# Editing a minibinder against a Flavobacterium DUF3347 protein

The binder covers a mostly helical surface of a DUF3347 domain-containing protein from Flavobacterium. Leucines and isoleucines form a hydrophobic patch there, accompanied by polar and charged side chains and a short loop.

Target sequence: MKKIIALFVIMLAFSVNATAQQKAASNQAVAQQQENYKVAAQKDLKALKEVVELEGTQEEAFMNLFTNKHQLLAMDLSQERKDILAQSIESKLTSTLTPEQNKKLATAPGLLKVLSH

The 93-residue minibinder meets this surface with its third and fourth helices.

Starting sequence: SYEELLIEQALAEEQREILTEEGYPPEIIEAHLSIWRRLVRGEIDGDQAANELRAEVKKHPGLTDRDFINMMFIMVQFAEKWRELAAEVRANN

Here is the predicted structure of the unmutated complex.
Amino acid sequence: MKKIIALFVIMLAFSVNATAQQKAASNQAVAQQQENYKVAAQKDLKALKEVVELEGTQEEAFMNLFTNKHQLLAMDLSQERKDILAQSIESKLTSTLTPEQNKKLATAPGLLKVLSH
Amino acid sequence: SYEELLIEQALAEEQREILTEEGYPPEIIEAHLSIWRRLVRGEIDGDQAANELRAEVKKHPGLTDRDFINMMFIMVQFAEKWRELAAEVRANN
């Protein structure tokens, strides 16, 4: 008798707590996703900086670009749209870099593909 | 909060200026802003925002998947700006 009542109280408390926990877990999951995108963008930026010296304003611009790339790649986009995304990232990269920086980037085979995808 | 509404309005107006300068029709700009506001208010997620924007772009025969991707870049860029600024406001309250 007391075990059954305690089980119902636990189930009722779990239902109320589950709703609050579900909302808190959802908010934490969104924050974790954003951190994951920034971590991935930092890896992209580090890979670029190993080959190309960047100005501080370029670093910020590329950090934002790579974060946005990972945000968009995580969405339910068709492969056609992901291919257009990669082309857009590549264009934004090469247009932001100076001709000398682009020459340095070209010395690292496959790097542009890694950064754009 | 009042500060959050001011930030939302300022970011929405900055997006309007960018999209206008890039030559987008007013109808698609307002659709973009409507979707963006719902996204940052948490009423829809990123997948729903992308789906809604794609549907709006398809209504405009002069717009392409390249335009959709460009507008999605702006949308996610400003959603991140919103999250950062809103987090600062909440941390100070």

All structures and outcomes described here are computed predictions, untested by experiment.

## Step 1: D47E+Q77F

Binder D47, in helix 3, hydrogen-bonds to the backbone of target loop residue D76, while Q77, in helix 4, grazes target N68. The variant ranks far lower and is dropped. The binder shifts, E47 lies near the negative charge of D76, and F77 only brushes target N64 and N68. Charge repulsion is a plausible cause, though the two edits are not separated.

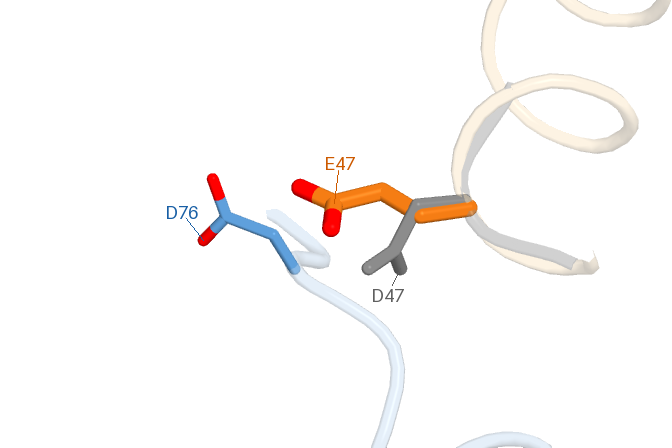
D47E beside target D76, with the old binder laid onto the new pose; the old side chain is gray, the new one orange and the target's residues blue. Dashes in these pictures mark polar contacts in a single prediction; the text goes by what most predictions agree on, which may be fewer bonds.

## Step 2: Q77H+E80N

Binder Q77 makes slight contact with target N68, and binder E80 forms a salt bridge with target K38. The pair is predicted to be beneficial and becomes the current lead. H77 remains peripheral, but N80 hydrogen-bonds to target N68 and Q71. A short amide may suit these neutral polar partners, although either edit could contribute.

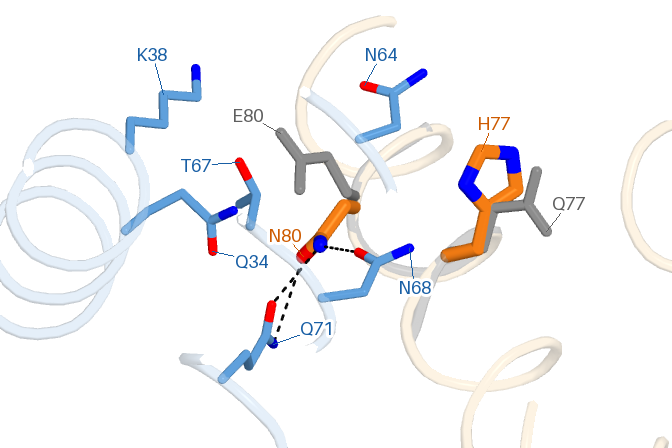
Q77H+E80N with target K38, N64, N68 and Q71.

## Step 3: D47Q

Binder D47 is hydrogen-bonded to the backbone of target D76. With glutamine, the design ranks higher, and the edit is kept. Q47 retains the bond and also rests against D76, although binder D65 loses contact with target I84 and binder E84 loses its salt bridge to target K38. A neutral amide probably approaches the acidic loop residue more easily than a carboxylate does.

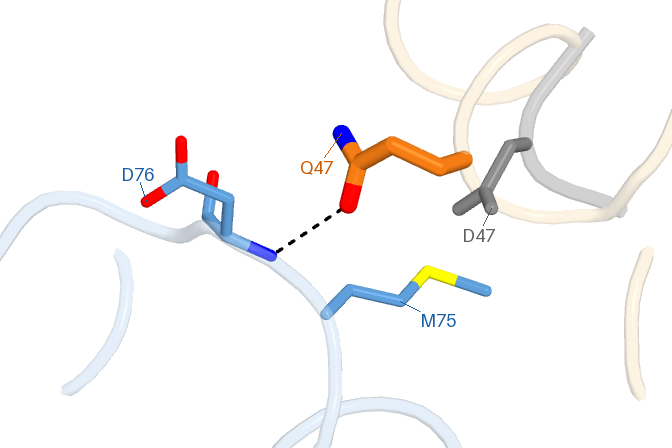
D47Q with target M75 and D76.

## Step 4: R54S+H77N

Binder R54 lies against target R81, bringing two positive charges together, and H77 now hydrogen-bonds to target N68. The modelled interaction gets stronger, so both edits join the current lead. S54 hydrogen-bonds to R81, and N77 preserves the bond to N68. Relief of repulsion is a likely explanation, but neither edit is tested alone.

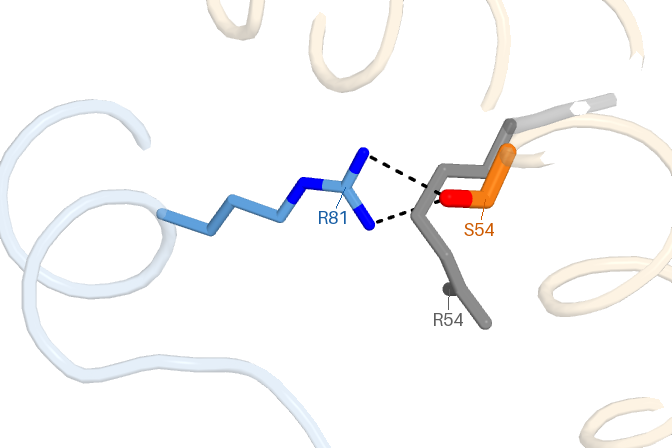
R54S beside target R81.

## Step 5: F73M+V76L

Binder F73 spreads across target L65, N68, L72, L85, I89 and K92, while V76 touches N68 and L72. The predicted effect is neutral, and the current lead stays. In a shifted pose, M73 reaches only N68 and L72, L76 meets target Q71, L72 and M75, and binder N77 loses its hydrogen bond. The leucine's new contacts may offset these losses.

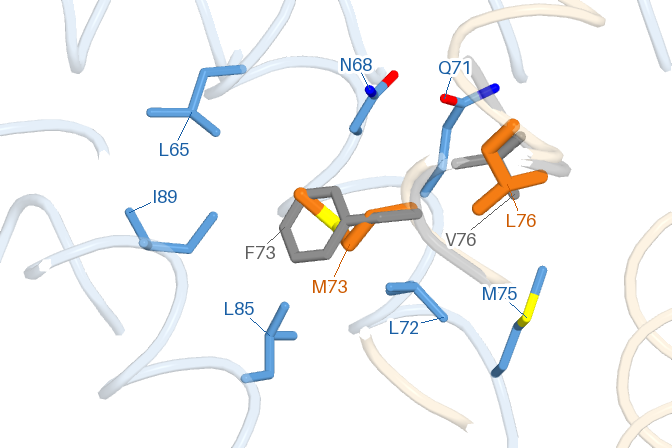
F73M+V76L with target N68, Q71, L72 and M75.

## Step 6: F73M

Binder F73, with its broad hold on the hydrophobic patch, is now replaced alone. The variant ranks about level and is not kept. M73 touches target N68, L72 and L85, suggesting that a flexible hydrophobic chain covers enough of the patch.

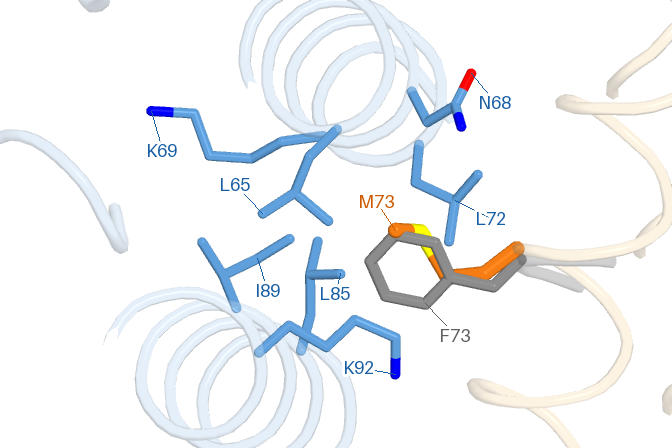
F73M among target L65, N68, L72, L85, I89 and K92.

## Step 7: R66I

In helix 4, binder R66 leans on target I84 and hydrogen-bonds to target Q87. The edit is predicted to be neutral, so arginine stays. I66 keeps only the I84 contact, which suggests that the hydrogen bond adds little.

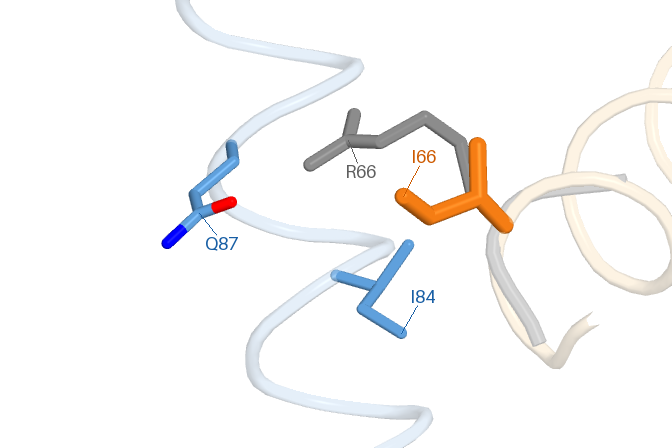
R66I with target I84 and Q87.

## Step 8: F73M+N77H

Binder F73 covers the hydrophobic patch, and N77 bonds to target N68. There is no clear predicted gain or loss, and the current lead stands. M73 again meets target N68, L72 and L85, while H77 maintains the hydrogen bond, so histidine and asparagine appear to do the same job.

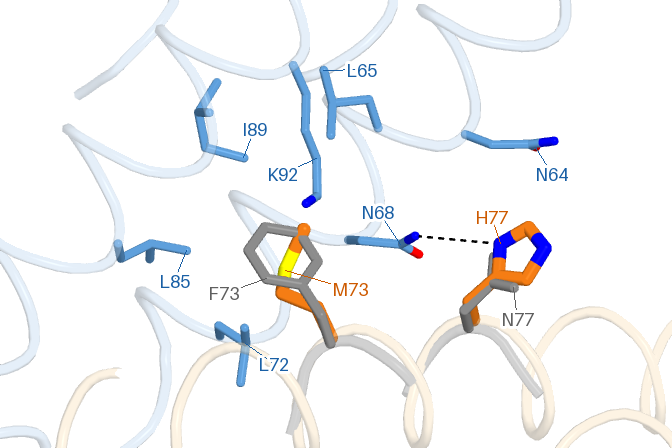
F73M+N77H with target N68, L72 and L85.

## Step 9: F68Q

The ring of binder F68, in helix 4, sits against target loop residue L77 and neighbouring R81. A large predicted loss rules the edit out. Q68 hydrogen-bonds to R81 but leaves L77. Binder M72 also loses target M75, and binder K58 comes near the like-charged R81. A hydrogen bond apparently cannot replace the ring's nonpolar surface.

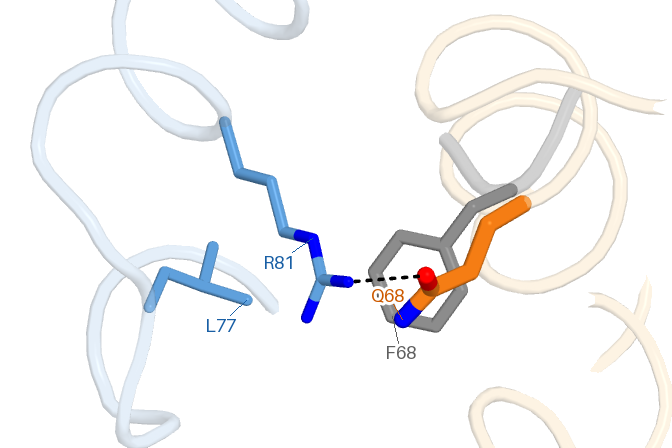
F68Q with target L77 and R81.

## Step 10: R66Q

Binder R66 contacts target I84 and Q87. Glutamine leaves the ranking essentially unchanged and is not adopted. Like isoleucine, it touches I84 without bonding to Q87, another sign that this bond is dispensable.

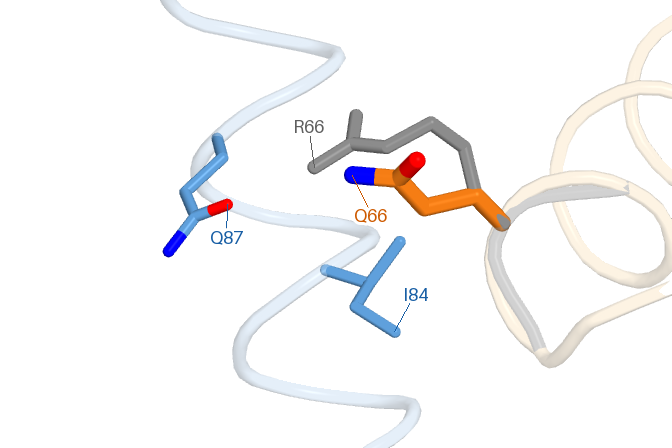
R66Q with target I84 and Q87.

## Step 11: D65L+F68R

Binder D65 forms a salt bridge with target R81 while lying near target E80, and F68 covers target L77 and R81. The predicted effect is strongly negative, and the pair is discarded. The binder cannot be placed reliably, so its new contacts are unknown. Removing an acid and putting a positive charge in place of the ring could both be costly beside R81.

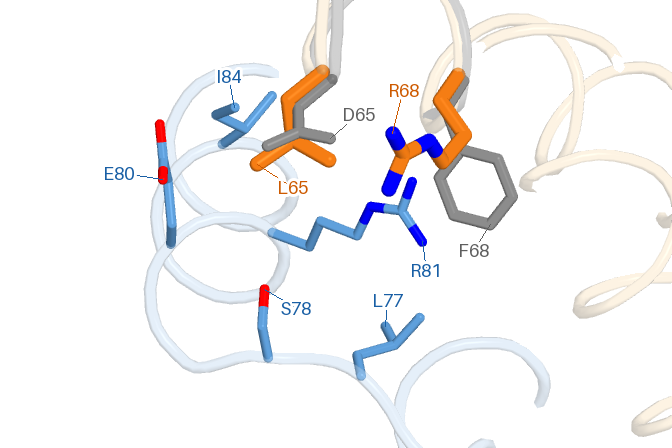
D65L+F68R laid onto the earlier design's pose, with target L77, E80, R81 and I84.

## Step 12: F68E

An acid replaces binder F68 at its contact with target L77 and R81. The design ranks lower, so phenylalanine stays. E68 forms a salt bridge with R81 but misses L77. Binder S54 loses its bond to R81, D65 its packing there, and M72 its contact with target M75. Charge pairing seems to repay only part of the lost packing.

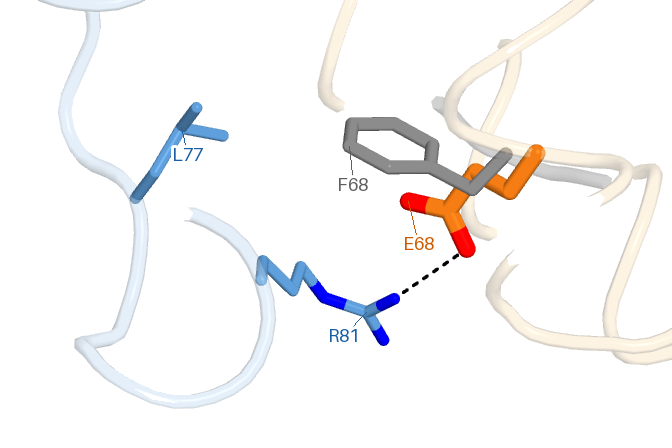
F68E with target L77 and R81.

## Step 13: S54D+R66K

Binder S54 hydrogen-bonds to target R81, and R66 contacts target I84 and Q87. The modelled interaction is about as strong as before, and neither edit is kept. D54 gains a salt bridge to R81, while K66 retains only I84. Binder F68 and F73 lose target L77 and L85, respectively, which may cancel any benefit.

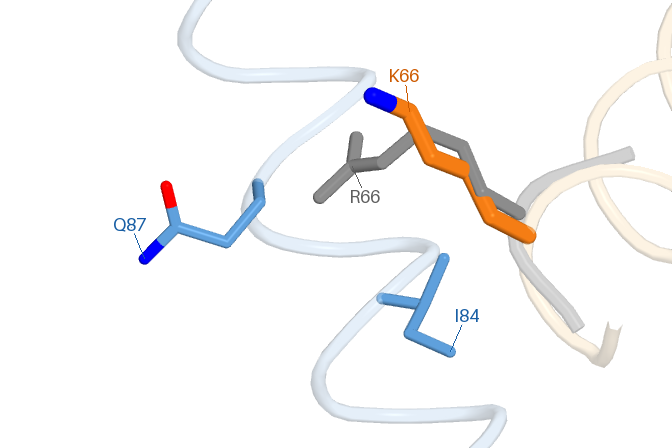
R66K with target I84 and Q87.

## Step 14: F73Y+N77Y

Binder F73 spans the hydrophobic patch, next to the bond between N77 and target N68. This pair is predicted to be neutral and is set aside. Y73 gives up target L85 and I89 but hydrogen-bonds to N68, which Y77 only skims. One bond to N68 may substitute for the other.

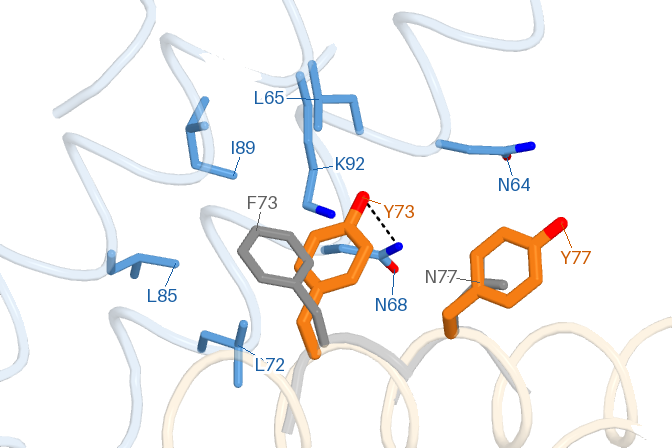
F73Y+N77Y with target L65, N68, L72 and K92.

## Step 15: D65Y+M72W

Binder D65 pairs with target R81, and M72 nestles against target L72 and M75. The variant ranks far below the current lead and is dropped. Y65 touches target R81 and I84, while W72 keeps only L72. The binder shifts, bringing F68 to target L72 and I69 to target S88, but detaching Q47 from target D76 and breaking the bond from S54 to R81. Either bulky ring might force this rearrangement.

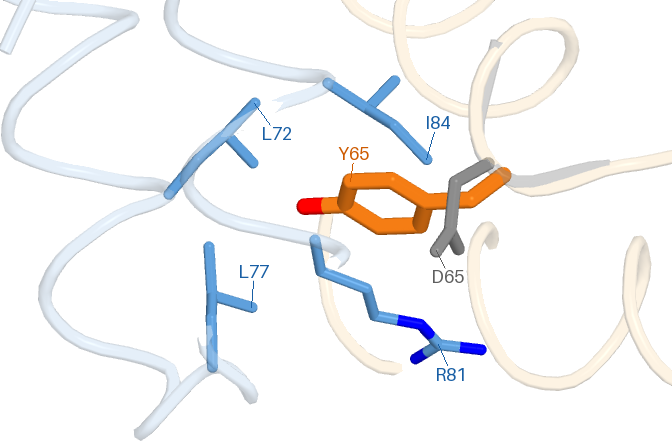
D65Y with target L72, L77, R81 and I84, the old binder laid onto the new pose.

## Step 16: D65H+N80D

Binder D65 lies by target E80 and R81, and binder N80 now hydrogen-bonds to target Q34, N68 and Q71. The ranking hardly moves, leaving the current lead in place. H65 hydrogen-bonds to target E80 and R81 and touches I84, perhaps compensating for the salt bridge. D80 keeps the asparagine's partners, although binder N77 loses its bond to N68.

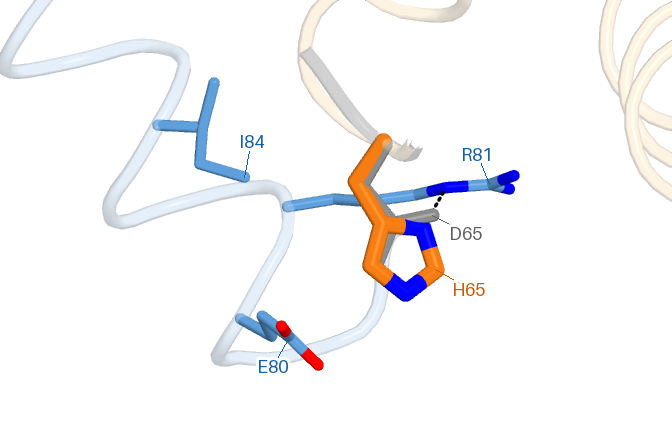
D65H with target E80, R81 and I84.

## Step 17: S54Y+I69Y

Binder S54 bonds to target R81, and I69, in helix 4, fits against target R81, I84 and L85. The pair is predicted to be strongly deleterious and is rejected. No dependable pose emerges, so contacts cannot explain the loss. Crowding by either tyrosine is one possibility.

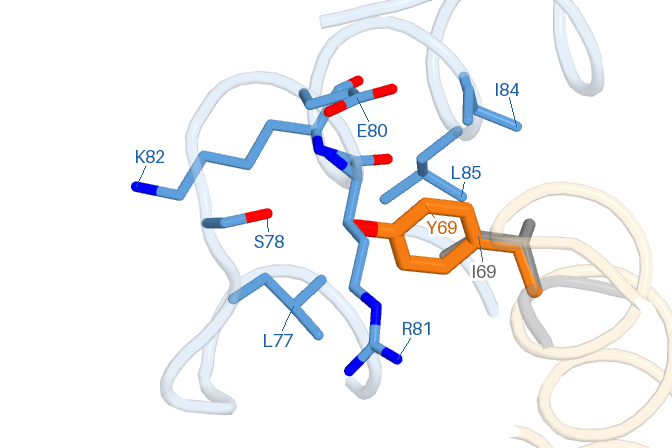
I69Y laid onto the earlier design's pose, with target R81, I84 and L85.

## Step 18: F68D

Binder F68, resting on target L77 and R81, gives way to the shorter acid. The modelled interaction gets weaker, and the edit is not kept. D68 forms a salt bridge with R81 but lacks the L77 contact, while binder D65 loses its packing against R81 and F73 loses target L85. Again, charge appears to be an incomplete substitute for the ring.

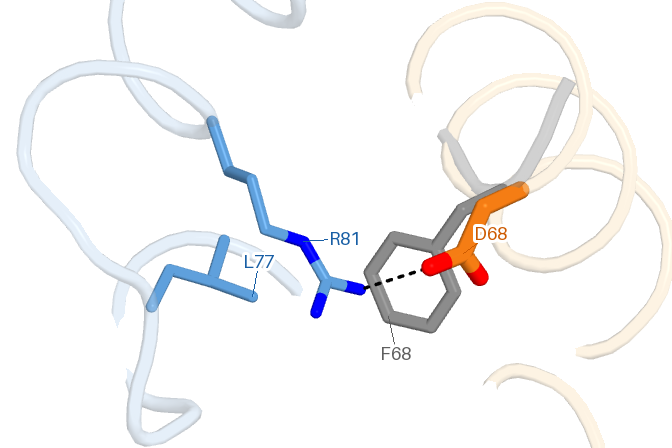
F68D with target L77 and R81.

## The resulting design: D47Q+R54S+Q77N+E80N

The best design is the one reached in step 4. It ranks far higher than the start, and its interface is predicted with confidence.

Final sequence: SYEELLIEQALAEEQREILTEEGYPPEIIEAHLSIWRRLVRGEIDGQQAANELSAEVKKHPGLTDRDFINMMFIMVNFANKWRELAAEVRANN

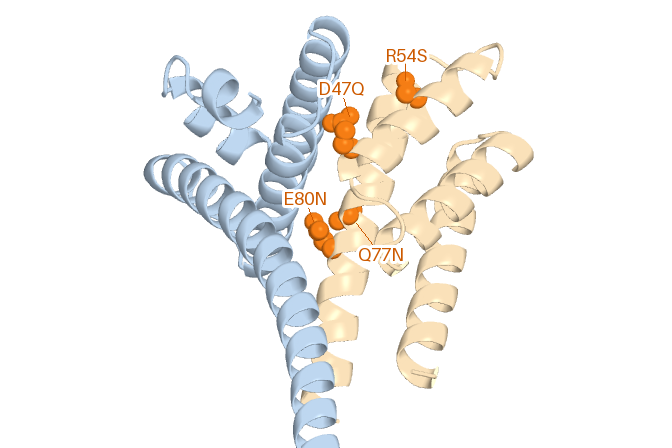
The final complex, with the target pale blue, the binder pale orange and the side chains that differ from the start as orange spheres.

## What the target wants from a binder

The predictions favor a hydrophobic face on helix 4, made of binder F68, I69, M72, F73 and V76. The clearest preference is for phenylalanine at 68, against target L77 and R81, where glutamine and both acids rank lower. Position 73 is more tolerant, accepting methionine and, in a paired edit, tyrosine.

Around this face, the predictions favor polar side chains: glutamine at binder 47 for the backbone of target D76, serine or aspartate at 54 for target R81, asparagine or histidine at 77 for target N68, and asparagine or aspartate at 80 for target Q34, N68 and Q71. Binder position 65 can engage R81 with aspartate or histidine, and 66 accepts varied side chains that reach target I84.

The likely things to avoid are an acid facing target D76, a positive charge facing target R81, and loss of the ring at binder 68. Large aromatics at binder 54, 65, 69 and 72 also warrant caution, although that evidence comes only from paired edits.